Side-chain swaps in an antibody Fv against a DUF1659 protein

The starting design is an antibody Fv that sits against a helix of its target, a DUF1659 domain-containing protein from Bacillota, and reaches the strands and loops nearby. All structures and binding effects here come from computation, not experiment.

Target sequence: MPVNAVALNSKLKFQFDGGIDENGKIVTKTKTYSKVKPTATNDDVYAVATSMASMQMLPLVSVRKIEEVELTQE

Starting design: VH: EVQLVESGGGVVQPGGSLRLSCAASGFTVDLHLMHWVRQAPGKGLEWVSVILPGTDEAYYADSVKGRFSISRDDSKNSLYLQMNSLRTEDTALYYCAKGGHVENRSTRLYYAYLDVWGQGTTVTVSS VL: QSVLTQPPSASGTPGQRVTISCSGSSSNSGFKAVNWYQQLPGTAPKLLIYSDNKRASGVPDRFSGSKSGTSASLAISGLQSEDEADYYCAALLEGGSFVFGGGTKLTVL

Computed backbone of the complex, before any changes:
């Protein structure tokens, strides 16, 4: 019985530079976007991410794509 | 060539509904911020709404929040504005606009702007 | 709350230099970048200046933008009759919405 992998929608997790707090500790701000199409190329996903970053007031630190796969058996 | 063509404008009564369309060519709508901007007769520009690429997340001007809904159909490479509970002050020429952006490499900030505009479609709300 | 204030009109004669101001309110801690749009009579707006001071493609170098603090300025040197138009500044607000200034009608005398 072969096991099938079905790609689910991805998430994009952003980290933005929130500066330094009163104790000198680096602050990061996180934003997550869900429901990113599983068929998008990494180049397309990054173009989407920089468009989204243009709507934010803080510098972009990193973008992570989080993929989810459902395993099933026929 | 990048082009935007709006349609679906018309005359409606207060309280009515109307759906505007914007057909895009020369680029993929789902990879860019897409905006609606309106201009009442003899008045300035008023930003209405934006939809983010890759998701259905959207932002609205306070004047239309709860009444208007922006969406897109990727298979038709088109943007839509569903306008409900229309008021006489919604009378305007409605433009579709494509968002552009640029990185400031020293700060890592990204800046947004509206780089391509359509010619608009007219909405008139009157009894 | 964040309102971009422009003079409602400006004028000049051919060859002059004209500036158009764009000011944020004092309750606005600043806007990230200012864009400028030109709207010729009876036409759709077009992007003129982005990122405070960068000219859009095809825009003559006699158009320039600047920003200092909460104030921005569009300058047009060597004024020509075809520059007669409405000019709008715009900025992204915190929370993801854009705002346009009220617009400046430029008359070339």
């Amino acid at each position: 019985m072969p096991v099938n992998a079905v790609a689910l929608n991805s998430k994009l997790k952003f980290q933005f530079d929130g500066g330094i707090d009163e104790n000198g500790k680096i602050v990061t701000k996180t934003k997550t976007y869900s429901k990113v199409k599983p068929t998008a190329t990494n180049d397309d996903v990054y173009a989407v991410a920089t468009s989204m970053a243009s709507m934010q007031m803080l510098p972009l630190v990193s973008v992570r794509k989080i993929e989810e796969v459902e395993l099933t058996q026929e | 060539e990048v082009q935007l063509v709006e349609s679906g404008g018309g005359v409606v009564q207060p309280g009515g509904s109307l759906r505007l369309s914007c057909a895009a060519s020369g680029f993929t709508v789902d990879l860019h911020l897409m905006h609606w901007v309106r201009q009442a007769p003899g008045k300035g520009l008023e930003w209405v709404s934006v939809i983010l690429p890759g998701t259905d997340e959207a932002y609205y001007a306070d004047s239309v929040k709860g009444r208007f809904s922006i969406s897109r159909d990727d298979s038709k490479n088109s943007l839509y504005l569903q306008m409900n509970s229309l008021r006489t002050e919604d009378t305007a020429l409605y433009y579709c606009a494509k968002g552009g952006h640029v990185e400031n490499r020293s700060t890592r900030l990204y800046y947004a702007y509206l780089d391509v505009w359509g010619q608009g479609t007219t909405v008139t709300v009157s009894s | 709350q964040s309102v971009l204030t422009q003079p409602p009109s400006a004028s000049g004669t051919p060859g002059q230099r004209v500036t158009i101001s764009c000011s944020g309110s004092s309750s606005n801690s600043g806007f990230k970048a200012v864009n400028w749009y030109q709207q010729l009579p009876g036409t759709a707006p077009k992007l003129l200046i982005y990122s405070d001071n960068k000219r859009a493609s095809g825009v003559p170098d006699r158009f320039s933008g600047s920003k200092s603090g909460t104030s921005a300025s569009l300058a047009i040197s060597g004024l020509q009759s075809e520059d007669e138009a409405d000019y709008y500044c715009a900025a992204l607000l915190e929370g993801g919405s854009f705002v346009f200034g009220g617009g400046t009608k430029l008359t070339v005398l």

Numbering is sequential along each chain. Binder residues are marked VH or VL, and unmarked residues belong to the target.

In CDR-H1, VH Leu31 and VH Leu33 rest on the helix, while CDR-H2 spans the helix and the strand residue Tyr33. CDR-H3 covers Thr50 to Ser54 and the following loop, and VL meets Met55 and Met57. VH Asp30 and VH Asp74 form salt bridges with Lys37.

What impact does VH Tyr111Gln have on binding strength? Predicted strength falls sharply. This CDR-H3 tyrosine only grazes Ser54, yet the mutant cannot be placed on the target with confidence. So small a contact does not explain the loss, though the ring may support the loop's shape.

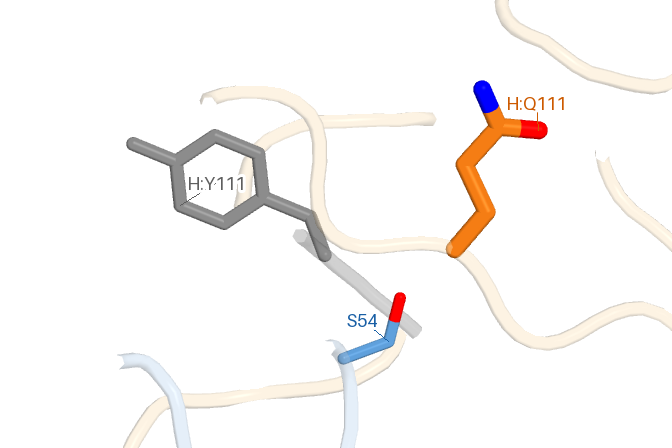
VH Tyr111Gln near target Ser54, with the old side chain gray, the new one orange and the target blue. Here and below, any dashes link polar atoms that lie close in one sampled model; the text follows the consensus of the predictions, so the two can differ.

What is the binding consequence of VH Glu57Gly? Predicted binding is greatly reduced. The CDR-H2 glutamate pairs with Lys31 and leans on Tyr33, and the mutant has no reliable bound position. Glycine can supply neither contact and may also loosen the backbone.

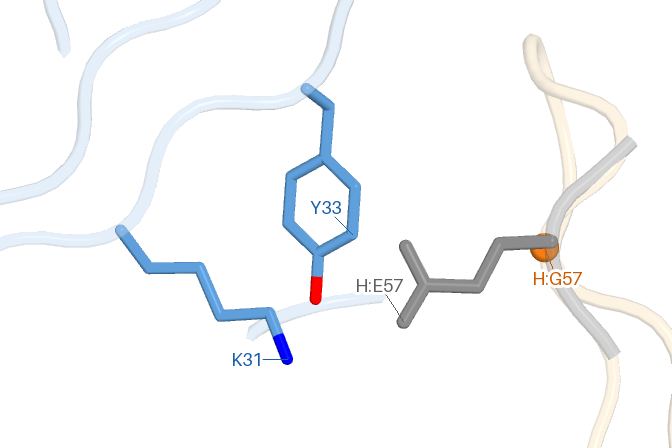
VH Glu57Gly, overlaid on the earlier design's pose, with target Lys31 and Tyr33.

If we swap in VH Leu31Val and VH Thr107Ile, does the binder hold on any differently? Yes, its predicted hold is far weaker. The leucine lies against Asp44 and the CDR-H3 threonine skims Pro59, but the mutant's placement is too uncertain to assign new contacts. Valine may be too short, although either swap could be responsible.

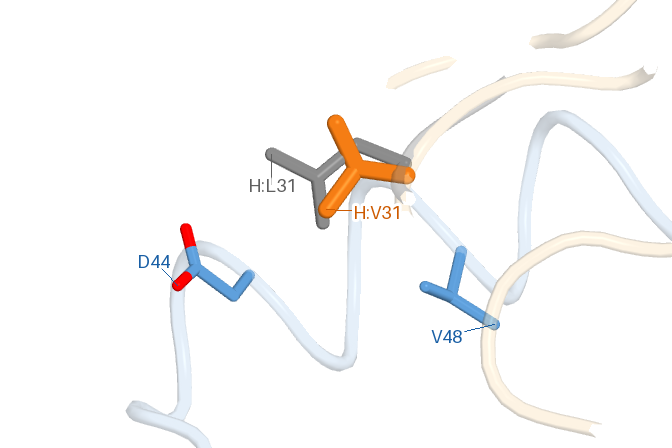
VH Leu31Val, overlaid on the earlier design's pose, with target Asp44 and Val48.

Is VL Leu92Trp likely to make the binder stickier? No, it is predicted to be less sticky. Both side chains touch Met55 from CDR-L3, so the large ring finds no new partner. The contacts leave the drop unexplained.

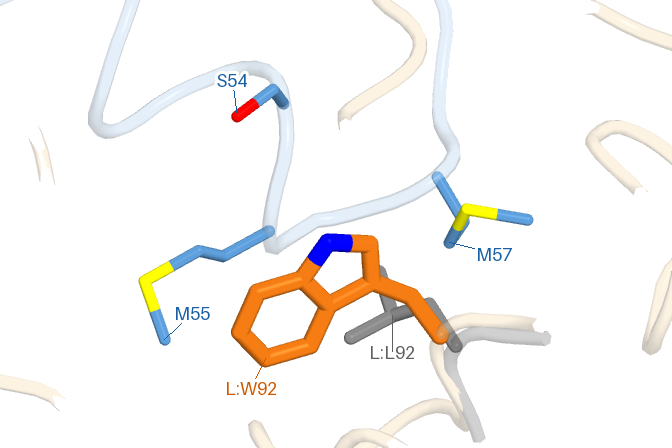
VL Leu92Trp with target Ser54, Met55 and Met57.

Does VH Leu109Met help, hurt or make no difference? It helps predicted binding. Methionine keeps leucine's contacts with Leu58 and Pro59 and adds Met57, while VL Phe98 comes against Met55. A longer, flexible side chain probably follows this nonpolar loop more closely. The mutant becomes the best design so far.

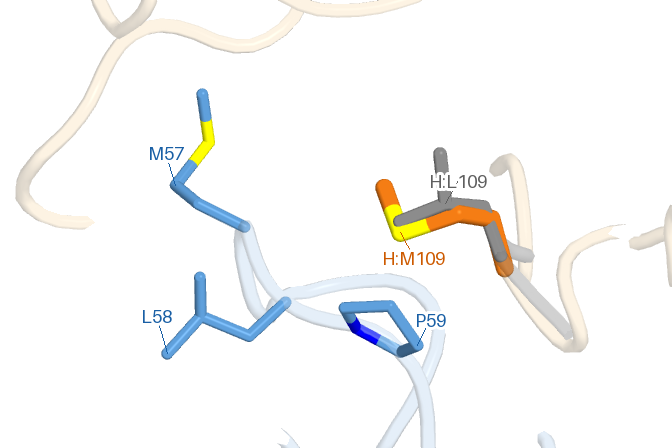
VH Leu109Met with target Met57, Leu58 and Pro59.

Suppose VH Gly54Leu and VH Tyr110Trp were present. Would this be a poorer binder? No, it is predicted to be a better one. The CDR-H2 glycine only brushes Lys35, Val36 and Lys37, whereas leucine nestles among Val36, Ala40 and Val48 and makes a backbone hydrogen bond with Lys37. Tryptophan covers the same residues as tyrosine: Thr50, Ala53, Ser54 and Leu60.

Elsewhere, VH Leu31 reaches Val48, VH Pro53 leaves Ser51, and VH His101 trades its Ser54 contact for a hydrogen bond to the Ser51 backbone. Filling a nonpolar hollow plausibly explains the gain, but neither swap is tested alone. Both are carried forward.

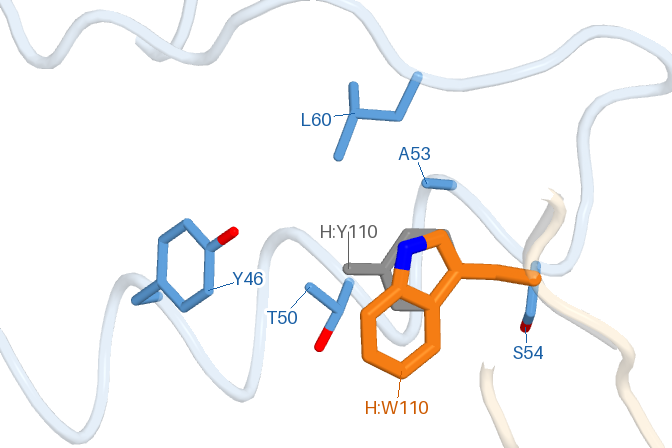
VH Tyr110Trp with target Tyr46, Thr50, Ala53, Ser54 and Leu60.

How do VH Leu31Ile and VL Leu92Ile affect binding strength? It is predicted to decrease. VH Ile31 keeps Asp44 but loses Val48. VL Ile92 keeps Met55 but loses Met57, which the leucine reaches in the best design so far. Branching closer to the backbone seems to fit less well, though the cost cannot be divided between the two sites.

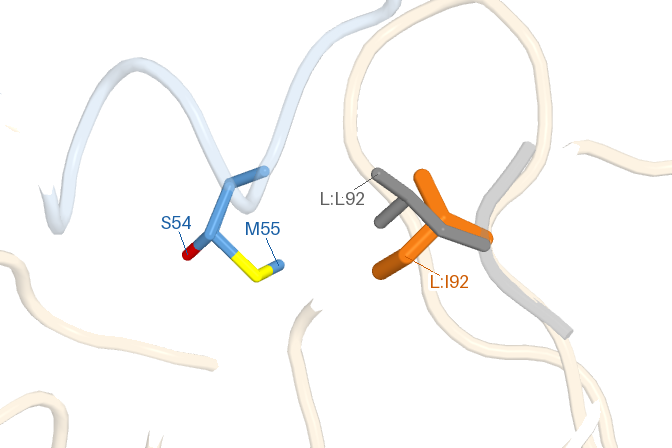
VL Leu92Ile with target Ser54 and Met55, the old binder overlaid on the new pose.

What follows for binding from VH Pro53Asp with VL Gly96Phe? Predicted binding is much reduced. Aspartate keeps proline's contact with Val48 and hydrogen-bonds to Ser51. Phenylalanine presses on Met55 and Gln56, where the CDR-L3 glycine only grazes Met55. VH His101 regains Ser54, but VH Trp110 loses Leu60. Burying a charge beside Val48, giving up proline's rigidity or crowding CDR-L3 could each outweigh the new contacts.

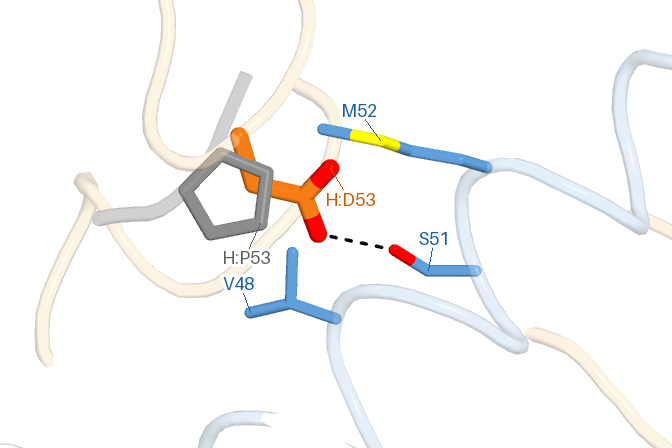
VH Pro53Asp with target Val48, Ser51 and Met52.

With VH Thr55Leu and VL Phe98Trp swapped in, does the binder's hold change? Yes, it is predicted to hold on better. By now the threonine only skims Lys35 and Met52, while leucine settles against Tyr33, Val36 and Met52. The tryptophan gives up phenylalanine's Met55 contact and has no lasting target partner, but VH Leu52 picks up Met55. Nonpolar packing between strand and helix is the likelier source of the gain, although the swaps are not separated. Both join the best design so far.

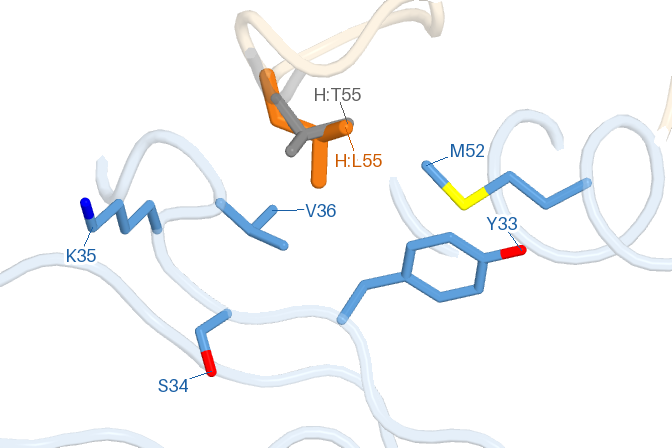
VH Thr55Leu with target Tyr33, Ser34, Lys35, Val36 and Met52.

Are VH Thr107Ile and VL Glu94Pro likely to make the binder stickier? No, the prediction is for less stickiness. Isoleucine grazes Pro59 just as threonine does, and proline keeps glutamate's contact with Met57. However, VH Leu54 loses its backbone hydrogen bond to Lys37, which suggests a shift in how the Fv sits. Which swap causes that is unclear.

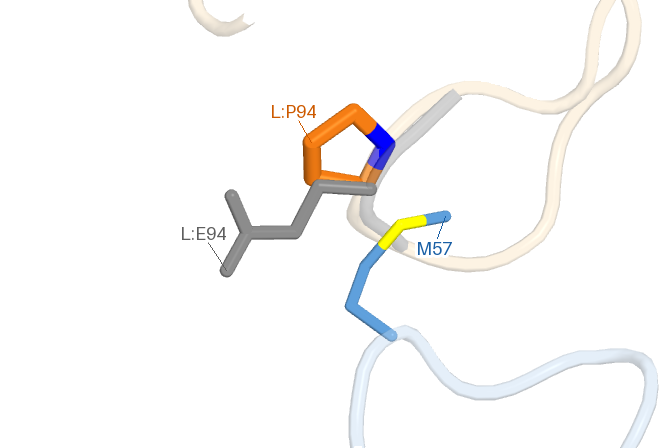
VL Glu94Pro with target Met57, the old binder overlaid on the new pose.

Is VH Trp110Phe with VL Gly96Tyr helpful, harmful or neutral? It is about neutral for predicted binding. Phenylalanine keeps tryptophan's partners. Tyrosine reaches far beyond glycine, lying against Tyr33, Met52 and Met55 and hydrogen-bonding to Tyr33 and Gln56. VL Trp98 gains Met55, but VH Leu52 and VH Tyr59 lose it. VH His101 touches Ser54 while losing a hydrogen bond it has been making to the Ala47 backbone. Gains and losses may cancel, and neither swap is kept.

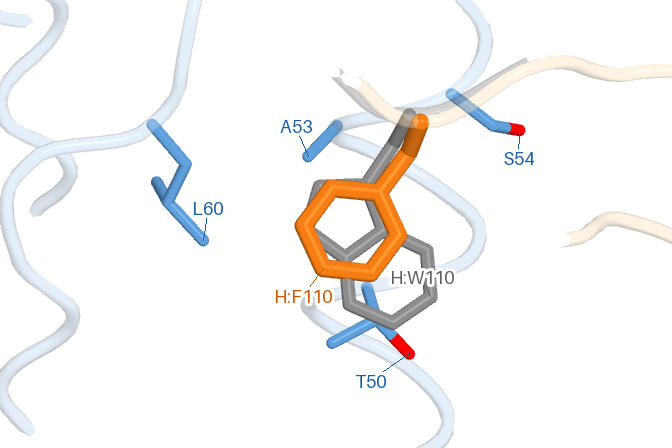
VH Trp110Phe with target Thr50, Ala53, Ser54 and Leu60.

Would VH Leu33Lys and VL Gly96Ala make a poorer binder? Yes, a poorer one is predicted. Lysine exchanges leucine's packing against Ser51 and Met55 for hydrogen bonds to Ser54 and the Ser51 backbone. Alanine, like glycine, scarcely reaches Met55. VH Tyr59 also loses Met55, and VH Ala112 loses Ser54. The new bonds may not repay burying a charge, though alanine could share the blame.

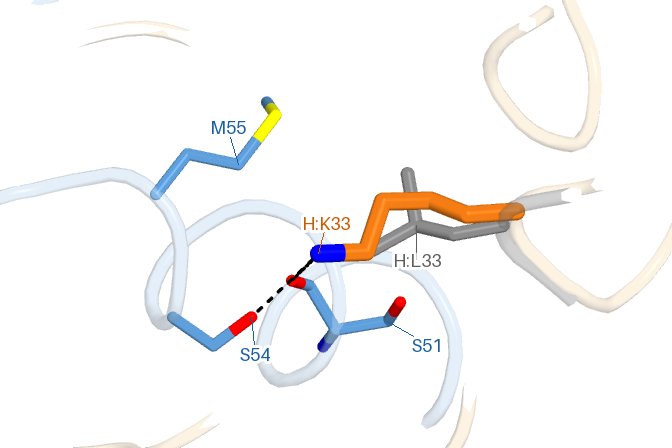
VH Leu33Lys with target Ser51, Ser54 and Met55.

What impact does VH Leu54Met have? Predicted binding strength decreases. In the best design so far, leucine touches Val36, Ala40, Val45 and Val48. Methionine adds Asp44 but loses Val36 and the backbone bond to Lys37, and VH His101 loses its bond to Ala47. Easing a like-charge approach between VH Arg72 and Lys37 apparently does not compensate. This hollow seems to need leucine's shape as well as its nonpolar character.

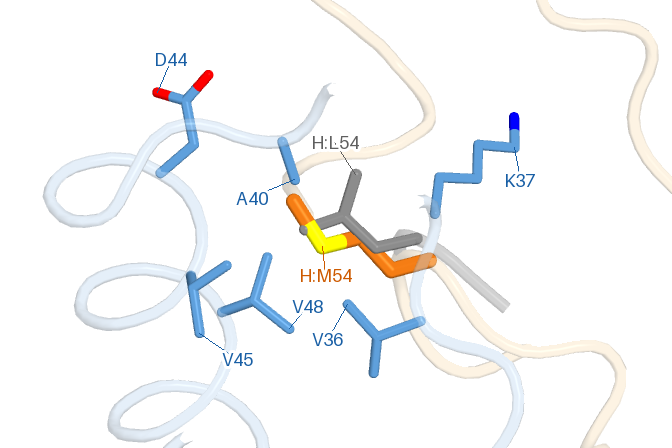
VH Leu54Met with target Val36, Lys37, Ala40, Asp44, Val45 and Val48.

What is the consequence of combining VH Leu54Ile and VH Trp110Phe? Predicted binding is greatly reduced. Isoleucine touches only Asp44 and Val48, giving up Val36, Ala40, Val45 and the Lys37 backbone bond. VH Leu52 loses Tyr33, VH His101 trades Ala47 for Ser54, and VH Arg72 again moves away from Lys37. Phenylalanine keeps tryptophan's partners and also appears in the neutral mutant, so suspicion falls on isoleucine, without proof.

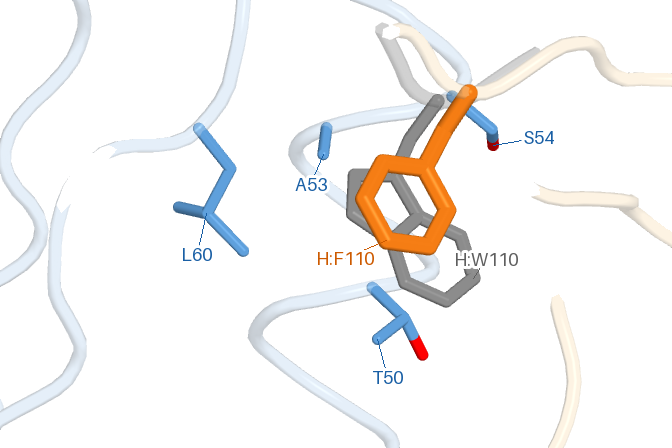
VH Trp110Phe with target Thr50, Ala53, Ser54 and Leu60.

If we swap in VH His101Arg, does the binder hold on any differently? Yes, it is predicted to lose some hold. Arginine touches Ala47, Thr50 and Ser51 and keeps the hydrogen bond to Thr50, but lacks histidine's bonds to the Ala47 and Ser51 backbone. VH Pro53 gains Ser51, VH Leu55 gains Val48, and VH Glu57 hydrogen-bonds to Tyr33. Against that, VH Asp30 loses its salt bridge, VH Leu52 loses Tyr33, and VH Leu54 loses Val36. The longer side chain probably unsettles the fit along the helix.

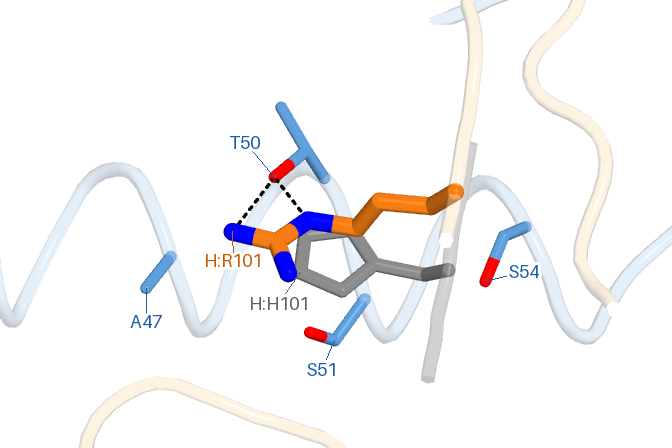
VH His101Arg with target Ala47, Thr50, Ser51 and Ser54.

The best design overall carries VH Gly54Leu, VH Thr55Leu, VH Leu109Met, VH Tyr110Trp and VL Phe98Trp. It is predicted to bind far better than the start, with a confidently modelled interface.

Final design: VH: EVQLVESGGGVVQPGGSLRLSCAASGFTVDLHLMHWVRQAPGKGLEWVSVILPLLDEAYYADSVKGRFSISRDDSKNSLYLQMNSLRTEDTALYYCAKGGHVENRSTRMWYAYLDVWGQGTTVTVSS VL: QSVLTQPPSASGTPGQRVTISCSGSSSNSGFKAVNWYQQLPGTAPKLLIYSDNKRASGVPDRFSGSKSGTSASLAISGLQSEDEADYYCAALLEGGSWVFGGGTKLTVL

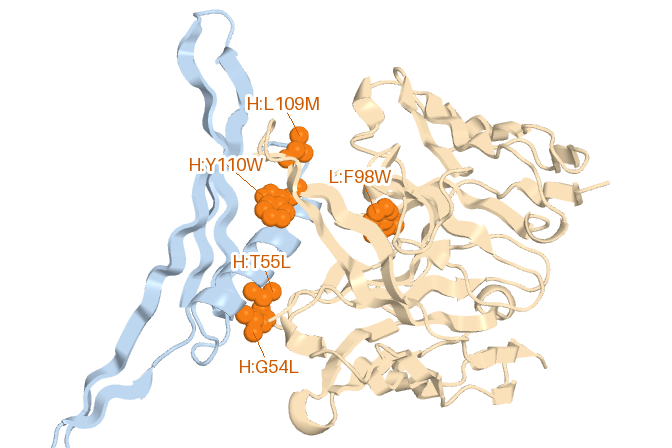
The final complex, target pale blue and binder pale orange, with side chains that differ from the start as orange spheres.

For this target, the predictions favor well-shaped nonpolar side chains along the helix and its flanks. In CDR-H2, they favor VH Leu54 in the hollow of Val36, Ala40, Val45 and Val48, with VH Leu55 against Tyr33, Val36 and Met52. In CDR-H3, they favor flexible VH Met109 along Met57 to Pro59, an aromatic ring at VH 110 over Ala53 and Leu60, and compact VH His101 hydrogen-bonding to the helix. VH Leu31, VH Leu33 and VL Leu92 complete the packing, and the acidic VH Asp30 and VH Asp74 meet Lys37.

The predictions argue against removing the VH Tyr111 ring or the VH Glu57 side chain, even though the latter no longer pairs with Lys31 in the final design. They also disfavor tryptophan at VL 92, methionine at VH 54 and arginine at VH 101. Less certainly, since these come in pairs, they disfavor charges at VH 33 and VH 53, and isoleucine or valine in place of the interface leucines.